# Antibody Fv designs against bleomycin resistance protein

Target, bleomycin resistance protein from the PVC group: MPPRLNLVVLRSADLDVAEKFYCALGLQFDRHAHGKGPVHLASENAGQVFEIYPLGEHDAPTASARVGFVVPSVDDSYAALLAAGGKSVSPPKDSPWGRRAVVADPDGHRVELTQ

Starting Fv (heavy chain H: and light chain L:, each numbered sequentially): VH: QVQLVQSGAEVKKPGSSVKVSCKASGGNFLTIILGWVRQAPGQGLEWVGSVLASIDLKNYARKFQGRVTITADKSSNIAYMELTSLRFEDTAVYYCARLKYSGLDTKTNEVFYYIDVWGQGTTVTVSS VL: QSALTQPPSASGSPGQSVTISCTGTYNDKREYNYVSWYQQHAGKVPKLMIFEVTKRASGVPDRFSGSKSGNTASLTVSGLQAEDEADYYCSSYLSSEKVFVFGGGTKLTVL

Modelled complex:
Amino acid sequence: MPPRLNLVVLRSADLDVAEKFYCALGLQFDRHAHGKGPVHLASENAGQVFEIYPLGEHDAPTASARVGFVVPSVDDSYAALLAAGGKSVSPPKDSPWGRRAVVADPDGHRVELTQ
Amino acid sequence: QVQLVQSGAEVKKPGSSVKVSCKASGGNFLTIILGWVRQAPGQGLEWVGSVLASIDLKNYARKFQGRVTITADKSSNIAYMELTSLRFEDTAVYYCARLKYSGLDTKTNEVFYYIDVWGQGTTVTVSS
Amino acid sequence: QSALTQPPSASGSPGQSVTISCTGTYNDKREYNYVSWYQQHAGKVPKLMIFEVTKRASGVPDRFSGSKSGNTASLTVSGLQAEDEADYYCSSYLSSEKVFVFGGGTKLTVL
Repeated sequence: MPPRLNLVVLRSADLDVAEKFYCALGLQFDRHAHGKGPVHLASENAGQVFEIYPLGEHDAPTASARVGFVVPSVDDSYAALLAAGGKSVSPPKDSPWGRRAVVADPDGHRVELTQ
Repeated sequence: QVQLVQSGAEVKKPGSSVKVSCKASGGNFLTIILGWVRQAPGQGLEWVGSVLASIDLKNYARKFQGRVTITADKSSNIAYMELTSLRFEDTAVYYCARLKYSGLDTKTNEVFYYIDVWGQGTTVTVSS
Repeated sequence: QSALTQPPSASGSPGQSVTISCTGTYNDKREYNYVSWYQQHAGKVPKLMIFEVTKRASGVPDRFSGSKSGNTASLTVSGLQAEDEADYYCSSYLSSEKVFVFGGGTKLTVL
């Protein structure tokens, strides 16, 4: 069996702002910590974990990362993400891969929506 | 297909409150924006306000601020509009409405909407 | 809240064309790129006819068309039929206040 991608970790300057943004996709987060580590956000679905850690003074940012979500409606999710503080990178349009949009999260990560 | 089904007619006295419900089905309740439009007898359409359930983001028309509360229950897929301190002029049909993305102004990052689905309406009568 | 002005009534005979205007009074022309039109028969719930100025909603006949010039949007009903008799409302989303604004409505009578 080939390996499966099971974890993505992003860093955010403001966990409350980041949580609001990603909740607009319908994700739910728990706040927890592991040992001496910082409090962070974790969302799990079907063995896949999406985490958001605080971006501390000595951490490297993750803003060059792109993450993608398959959603029931690209247009609905795009509008919800903008309402939640996102910035449009590419508005919804048809493409050879279907309907697609890109929104930057409050920390600058690119979030790609497909359906 | 999004479908909106509203609660039944209400008769209320002045000074009381009314809470109208709107059950949404056929879409993703967490990403749709639900709004409320009212229409007094013989009058036009008037916007009340909206909610995005996933983040509890609410926007109210200025006329109703202080008297209206719009909420959403994510577990039941029901949105509510509560209007307090009722007056005779609040007599109207209250419609639940689904807002759909229309376009974006790229200079300002501002989103524009239209209403693609309407509930059947709830008649609220305020009489003594 | 900005006003959208519609004539209170319009009329035409079957087969003719009627145009209903919707004129904004606010300075921001962005809202005029996203005008929508709703039809309401007496005693019925409103129905989306046109969105984004010119786009017809699913199932709306092509005899309904929308246009704009400056701060005035227009709904044209060609080949007028008896069932087109209804109230018609224009609307725009006022993004600065995050609310919809509706015109006062136009009663279309088919003579």

All structures and binding effects described here are computed predictions, not measurements.

## CDR-H2 beside target A24

The first design carries H:S54->R, and computed binding goes down sharply. The small serine rests against target A24, whereas the arginine version cannot be placed reliably on the target. A long, charged side chain may fit poorly at the end of this helix, but there are no dependable contacts to confirm that.

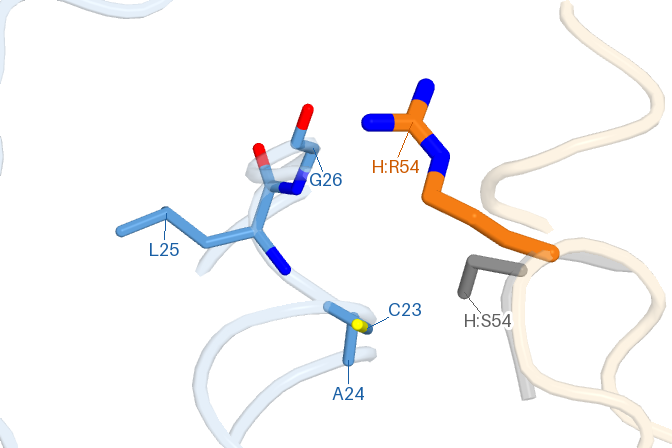
H:S54->R beside target C23, A24, L25 and G26, with the old side chain in gray, the new one in orange and target residues in blue. Each close-up shows one of several predicted models, with close polar atoms joined by dashes; some don't hold up in repeat predictions, and the text doesn't count them.

## CDR-H3 near target P91 and P92

With H:T106->E in the starting Fv, the modelled interface improves. The threonine has no lasting contact with the target, and the glutamate only grazes target P91, which is too little to explain the gain. This design becomes the parent sequence, the best so far and the base for further mutations.

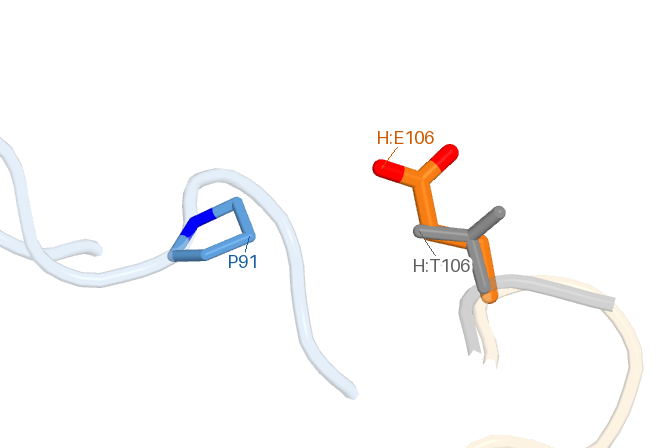
H:T106->E next to target P91.

Pairing H:L57->V with H:Y101->F makes computed binding go down steeply. In CDR-H2, the shorter valine gives up the leucine's packing against target A83 and just brushes target K20. In CDR-H3, phenylalanine still lies against target Y78, A79 and P92, but the contact with target D75 disappears along with the hydroxyl. Either loss could be responsible, and neither mutation is kept.

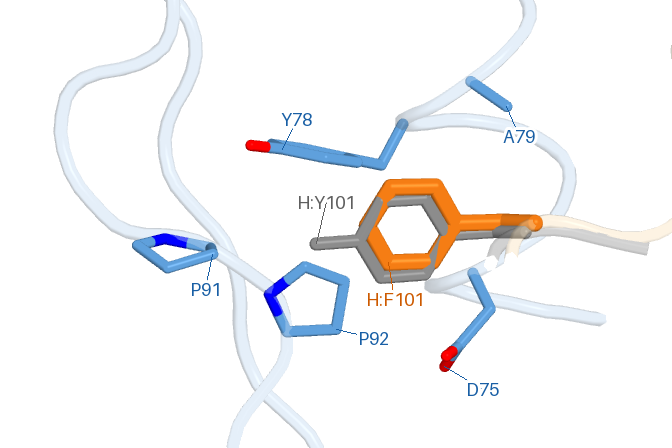
H:Y101->F among target D75, Y78, A79, P91 and P92.

The next design combines H:E106->L and H:Y114->H, and the modelled interface deteriorates. Leucine skims target P91 just as glutamate does, and neither residue at H:114 holds a contact with the target. The contacts leave the decline unexplained, and the parent sequence keeps H:E106 and H:Y114.

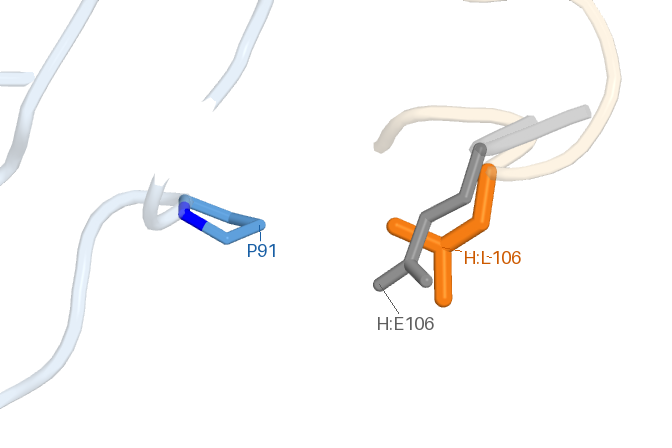
H:E106->L next to target P91.

## CDR-H2 and the backbone of target C23 and A24

H:S54->N leaves computed binding about the same. In the parent sequence the serine touches target C23 and A24 only lightly, while asparagine hydrogen-bonds to the backbone of both and sits against A24. Nearby, H:N28 gains packing with target P72 and H:L30 with target V71 and P72, but H:T31 loses target L25. A compact, neutral polar group seems to be tolerated here, though the added contacts bring no net benefit and serine stays.

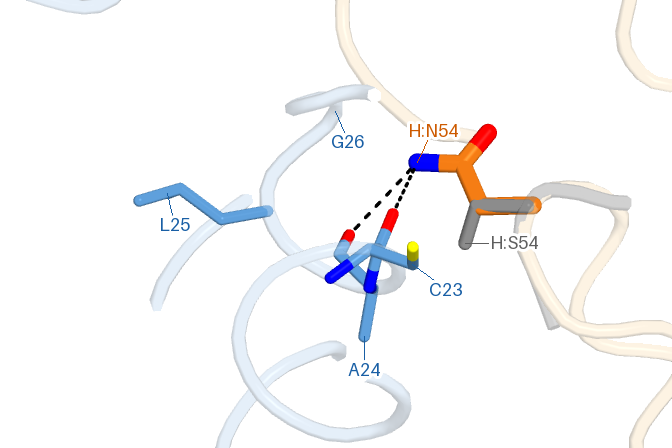
H:S54->N beside target C23, A24, L25 and G26.

## CDR-H3 between target Y78 and S88

When H:Y101->S and H:L104->I are made together, the modelled interface deteriorates badly. The tyrosine spans target D75, Y78, A79 and P92, whereas serine hardly reaches D75 and A79. Isoleucine at H:104 trades the leucine's contact with target S88 for target Y78, L82 and P91. Losing the broad aromatic surface is a plausible cause, although the pair does not separate the two effects. Both mutations are dropped.

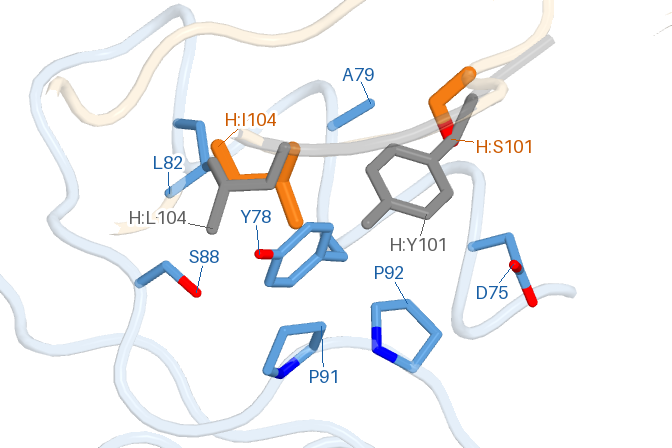
H:Y101->S and H:L104->I with target D75, Y78, A79, L82, S88, P91 and P92.

For H:L30->I with H:N109->Y, computed binding goes down by a wide margin. Isoleucine at H:30 meets target G26 as leucine does. The asparagine at H:109 hydrogen-bonds to the backbone of target G86 and S88 and lies against K87, while tyrosine merely leans on S88. The salt bridge from H:R98 to target D76 and the packing of H:L104 against target S88 also vanish, although H:N28 gains target P72 and H:S54 bonds to the backbone of target A24. The bulky ring probably cannot stand in for an amide that pairs with the backbone. The parent sequence is unchanged.

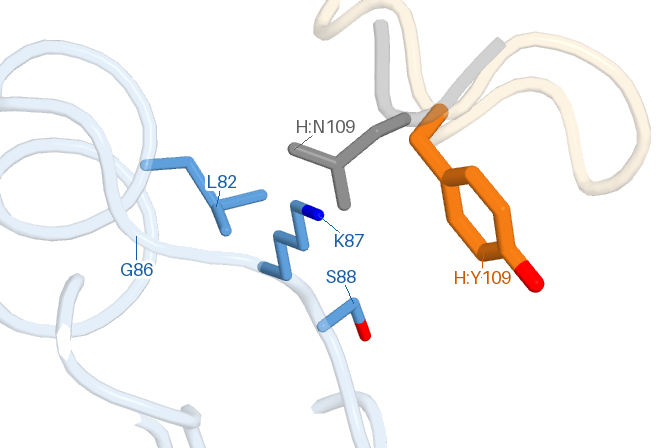
H:N109->Y beside target L82, G86, K87 and S88.

A design with H:L52->V and H:L104->D also sends computed binding far down. Valine loses the leucine's packing against target A80 and only grazes target A83. Aspartate at H:104 replaces nonpolar contact with target S88 by hydrogen bonds to target Y78 and S88, and it rests on the Y78 ring. The shorter reach at H:52, the cost of partly burying a charge at H:104, or both may outweigh those bonds. Neither mutation is carried forward.

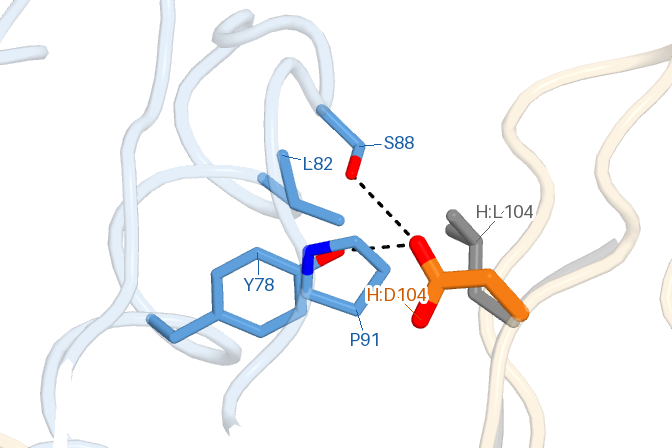
H:L104->D with target Y78, L82, S88 and P91.

## CDR-H2 and CDR-H1 around target A24 to G26

H:S54->D comes with H:V111->I, and the modelled interface deteriorates severely. In the parent sequence, the serine lightly touches target C23 and A24 and the valine sits against target L82. The mutant has no reliable placement, so its contacts cannot be compared. A carboxylate could be repelled by backbone carbonyls at the helix end, but the isoleucine may contribute too. The pair is discarded.

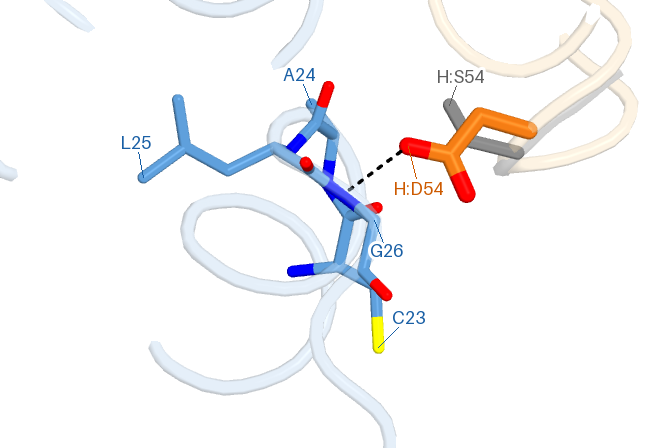
H:S54->D beside target C23, A24, L25 and G26.

Combining H:N28->F with H:I33->L makes computed binding go up. The asparagine only skims target L25 and P72, whereas phenylalanine settles against target G26 and P72. Neither residue at H:33 makes a lasting target contact. Elsewhere, H:T31 gains target A80, H:N109 gains target L82 and H:S54 hydrogen-bonds to the backbone of target A24, while H:K100 loses its salt bridge to target D76.

Glycine and proline offer surfaces that suit a flat aromatic ring, which may explain the gain, though an indirect effect of H:L33 cannot be excluded. Both mutations join H:E106 in the new parent sequence.

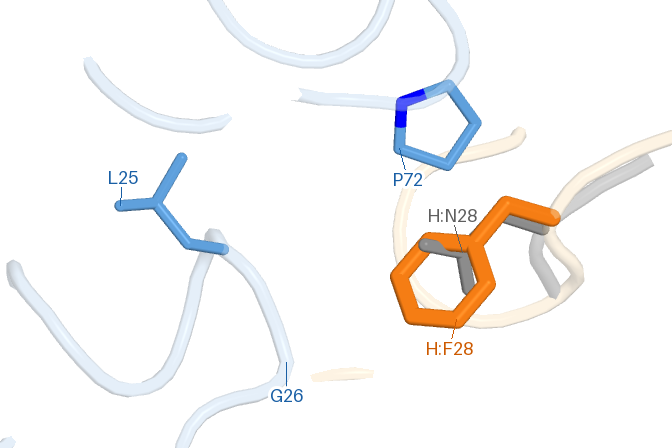
H:N28->F with target L25, G26 and P72.

## CDR-H3 around target L82 and S88

With H:N109->W alone, the modelled interface deteriorates. Tryptophan lies against target S88 but loses the asparagine's hydrogen bonds to the backbone of target G86 and S88, along with its packing against L82 and K87. H:L104 also loses target S88, while H:Y101 gains target A79. This echoes the tyrosine design and suggests that the site prefers a small hydrogen-bonding amide to a large ring. Asparagine stays.

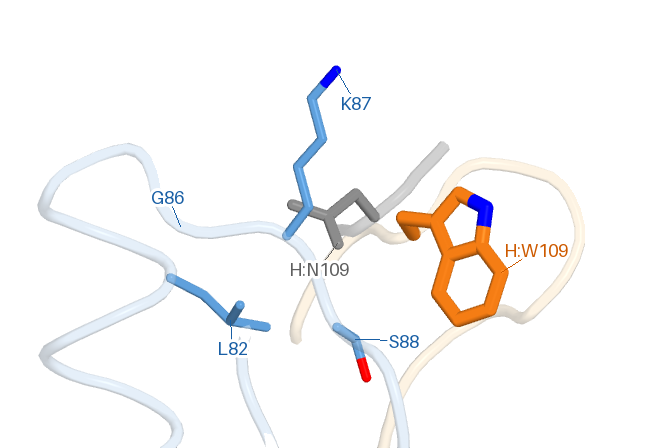
H:N109->W beside target L82, G86, K87 and S88.

H:L104->V together with H:V111->L leaves computed binding essentially level. Valine at H:104 contacts target Y78 and P91 in place of S88, and leucine at H:111 keeps target L82 while adding A79. H:Y101 also gains target A79, and H:E106 sits more closely against target P91. This largely nonpolar patch appears to accept different aliphatic shapes, but the mutations are not adopted.

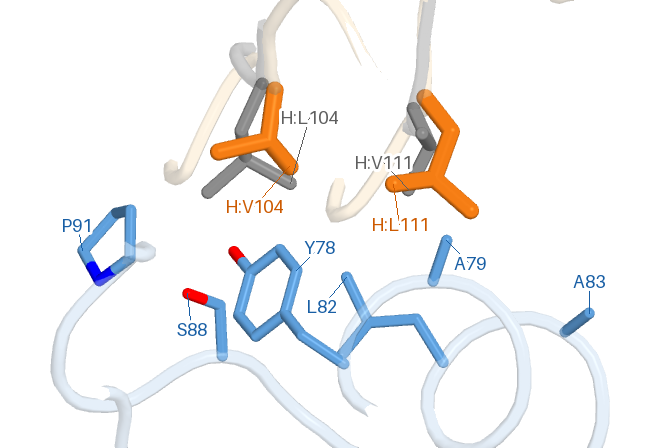
H:L104->V and H:V111->L with target Y78, A79, L82, A83, S88 and P91.

## CDR-L3

The light-chain mutation L:L94->R makes little difference to the modelled interface. Neither side chain holds a contact with the target, which fits the neutral result. On the heavy chain, H:Y101 gains target A79 and H:N109 loses target L82. The parent sequence keeps its leucine.

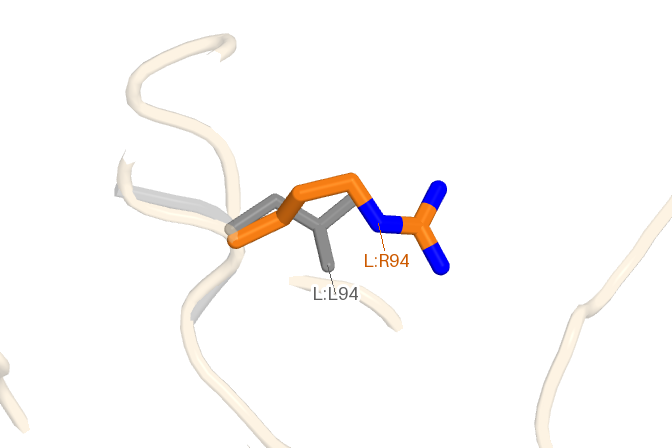
L:L94->R, with no target residue close enough to be drawn.

## CDR-H1 across target D76, G26 and P72

After H:I32->P, computed binding holds roughly steady. Proline presses against target D76, which the isoleucine only brushes. The salt bridge to that aspartate passes from H:R98 to H:K100, while H:L30 loses target G26 and H:Y101 gains target A79. These exchanges may cancel out, and the proline is not retained.

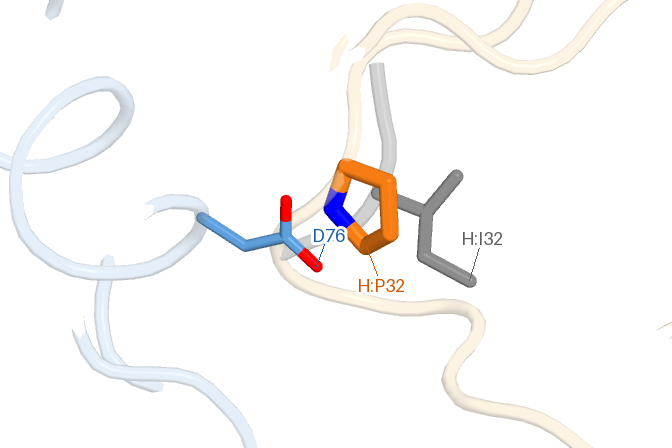
H:I32->P next to target D76.

With H:L30->P and H:V111->L, the modelled interface is about as good as before. Proline has only a faint contact with target G26, where the leucine packs. Leucine at H:111 again reaches target A79 as well as L82, H:Y101 gains target A79, and H:L104 loses target S88. Close contact from H:30 to target G26 seems dispensable, at least in this combination. The parent sequence stands.

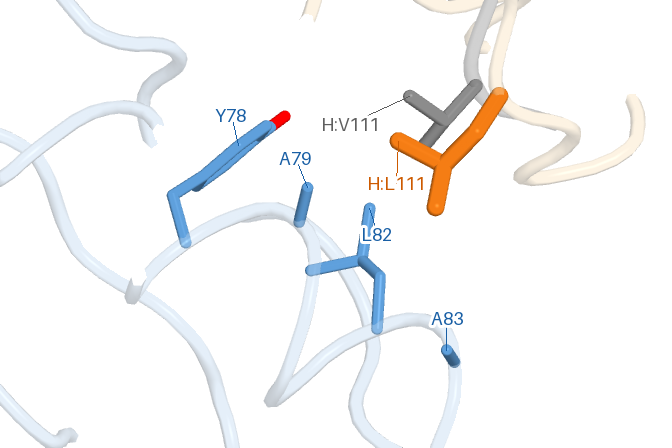
H:V111->L among target Y78, A79, L82 and A83.

H:F28->K makes computed binding go down. Lysine keeps the contact with target P72 but not the one with G26. Three other positions lose packing: H:L30 with target G26, H:T31 with target A80 and H:N109 with target L82. Since H:L33 is present in both versions, the comparison favors phenylalanine over lysine directly, perhaps because a rigid ring covers these loops better than a flexible, charged chain. Phenylalanine stays.

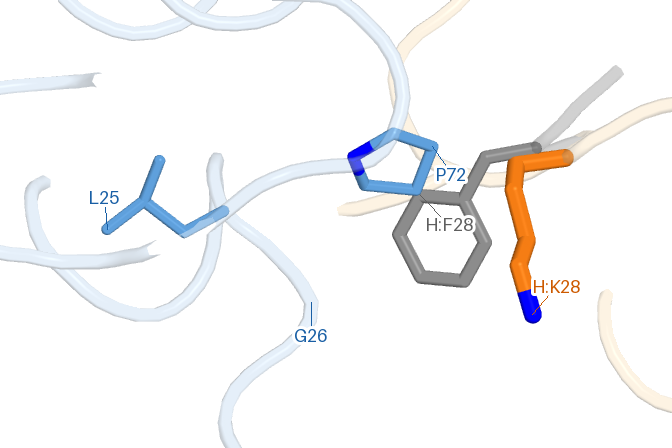
H:F28->K with target L25, G26 and P72.

## The whole interface

The best design overall carries H:N28->F, H:I33->L and H:T106->E. Its computed binding is far above that of the starting Fv, and its interface is predicted with confidence.

Final sequence: VH: QVQLVQSGAEVKKPGSSVKVSCKASGGFFLTILLGWVRQAPGQGLEWVGSVLASIDLKNYARKFQGRVTITADKSSNIAYMELTSLRFEDTAVYYCARLKYSGLDEKTNEVFYYIDVWGQGTTVTVSS VL: QSALTQPPSASGSPGQSVTISCTGTYNDKREYNYVSWYQQHAGKVPKLMIFEVTKRASGVPDRFSGSKSGNTASLTVSGLQAEDEADYYCSSYLSSEKVFVFGGGTKLTVL

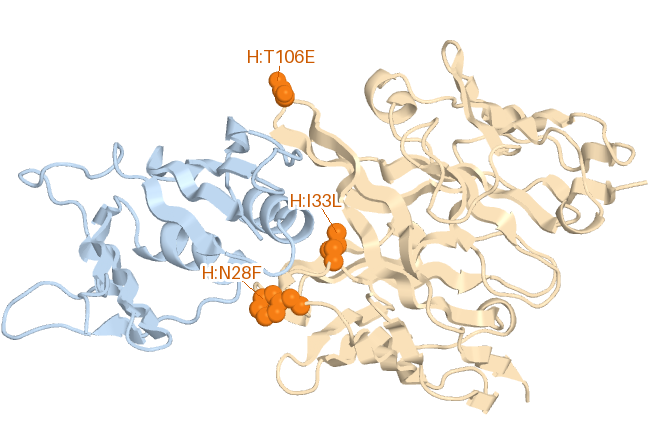
The final complex, with the target in pale blue, the binder in pale orange and the side chains that differ from the start as orange spheres.

## What this target wants from a binder

The predictions favor a heavy-chain interface of mostly nonpolar packing with a few polar anchors. In CDR-H1, they favor an aromatic ring at H:28 over target G26 and P72, with H:T31 against target L25, D76, S77 and A80. In CDR-H2, the best model has aliphatic side chains on the helices: H:L52 on target A80, and H:I55 on target K20, C23, A24 and A84. Between them, H:54 suits a small, neutral serine or asparagine that can bond to the backbone of target A24.

In CDR-H3, the predictions favor tyrosine at H:101 across target D75, Y78 and P92, and asparagine at H:109 for the backbone of target G86 and S88. Aliphatic residues suit H:104 and H:111, with some freedom of shape, and H:Y113 covers target A79. Target D76 takes a basic partner, H:R98 in the best design. Glutamate is favored over threonine at H:106, for reasons the contacts do not reveal.

The predictions argue against charge at H:54, large rings at H:109 and lysine at H:28. Shortening H:L52 or H:L57, replacing H:Y101 and placing aspartate at H:104 also look risky, although these mutations, like aspartate at H:54, appear only alongside a second change. Extra hydrogen bonds or packing do not by themselves ensure that computed binding goes up.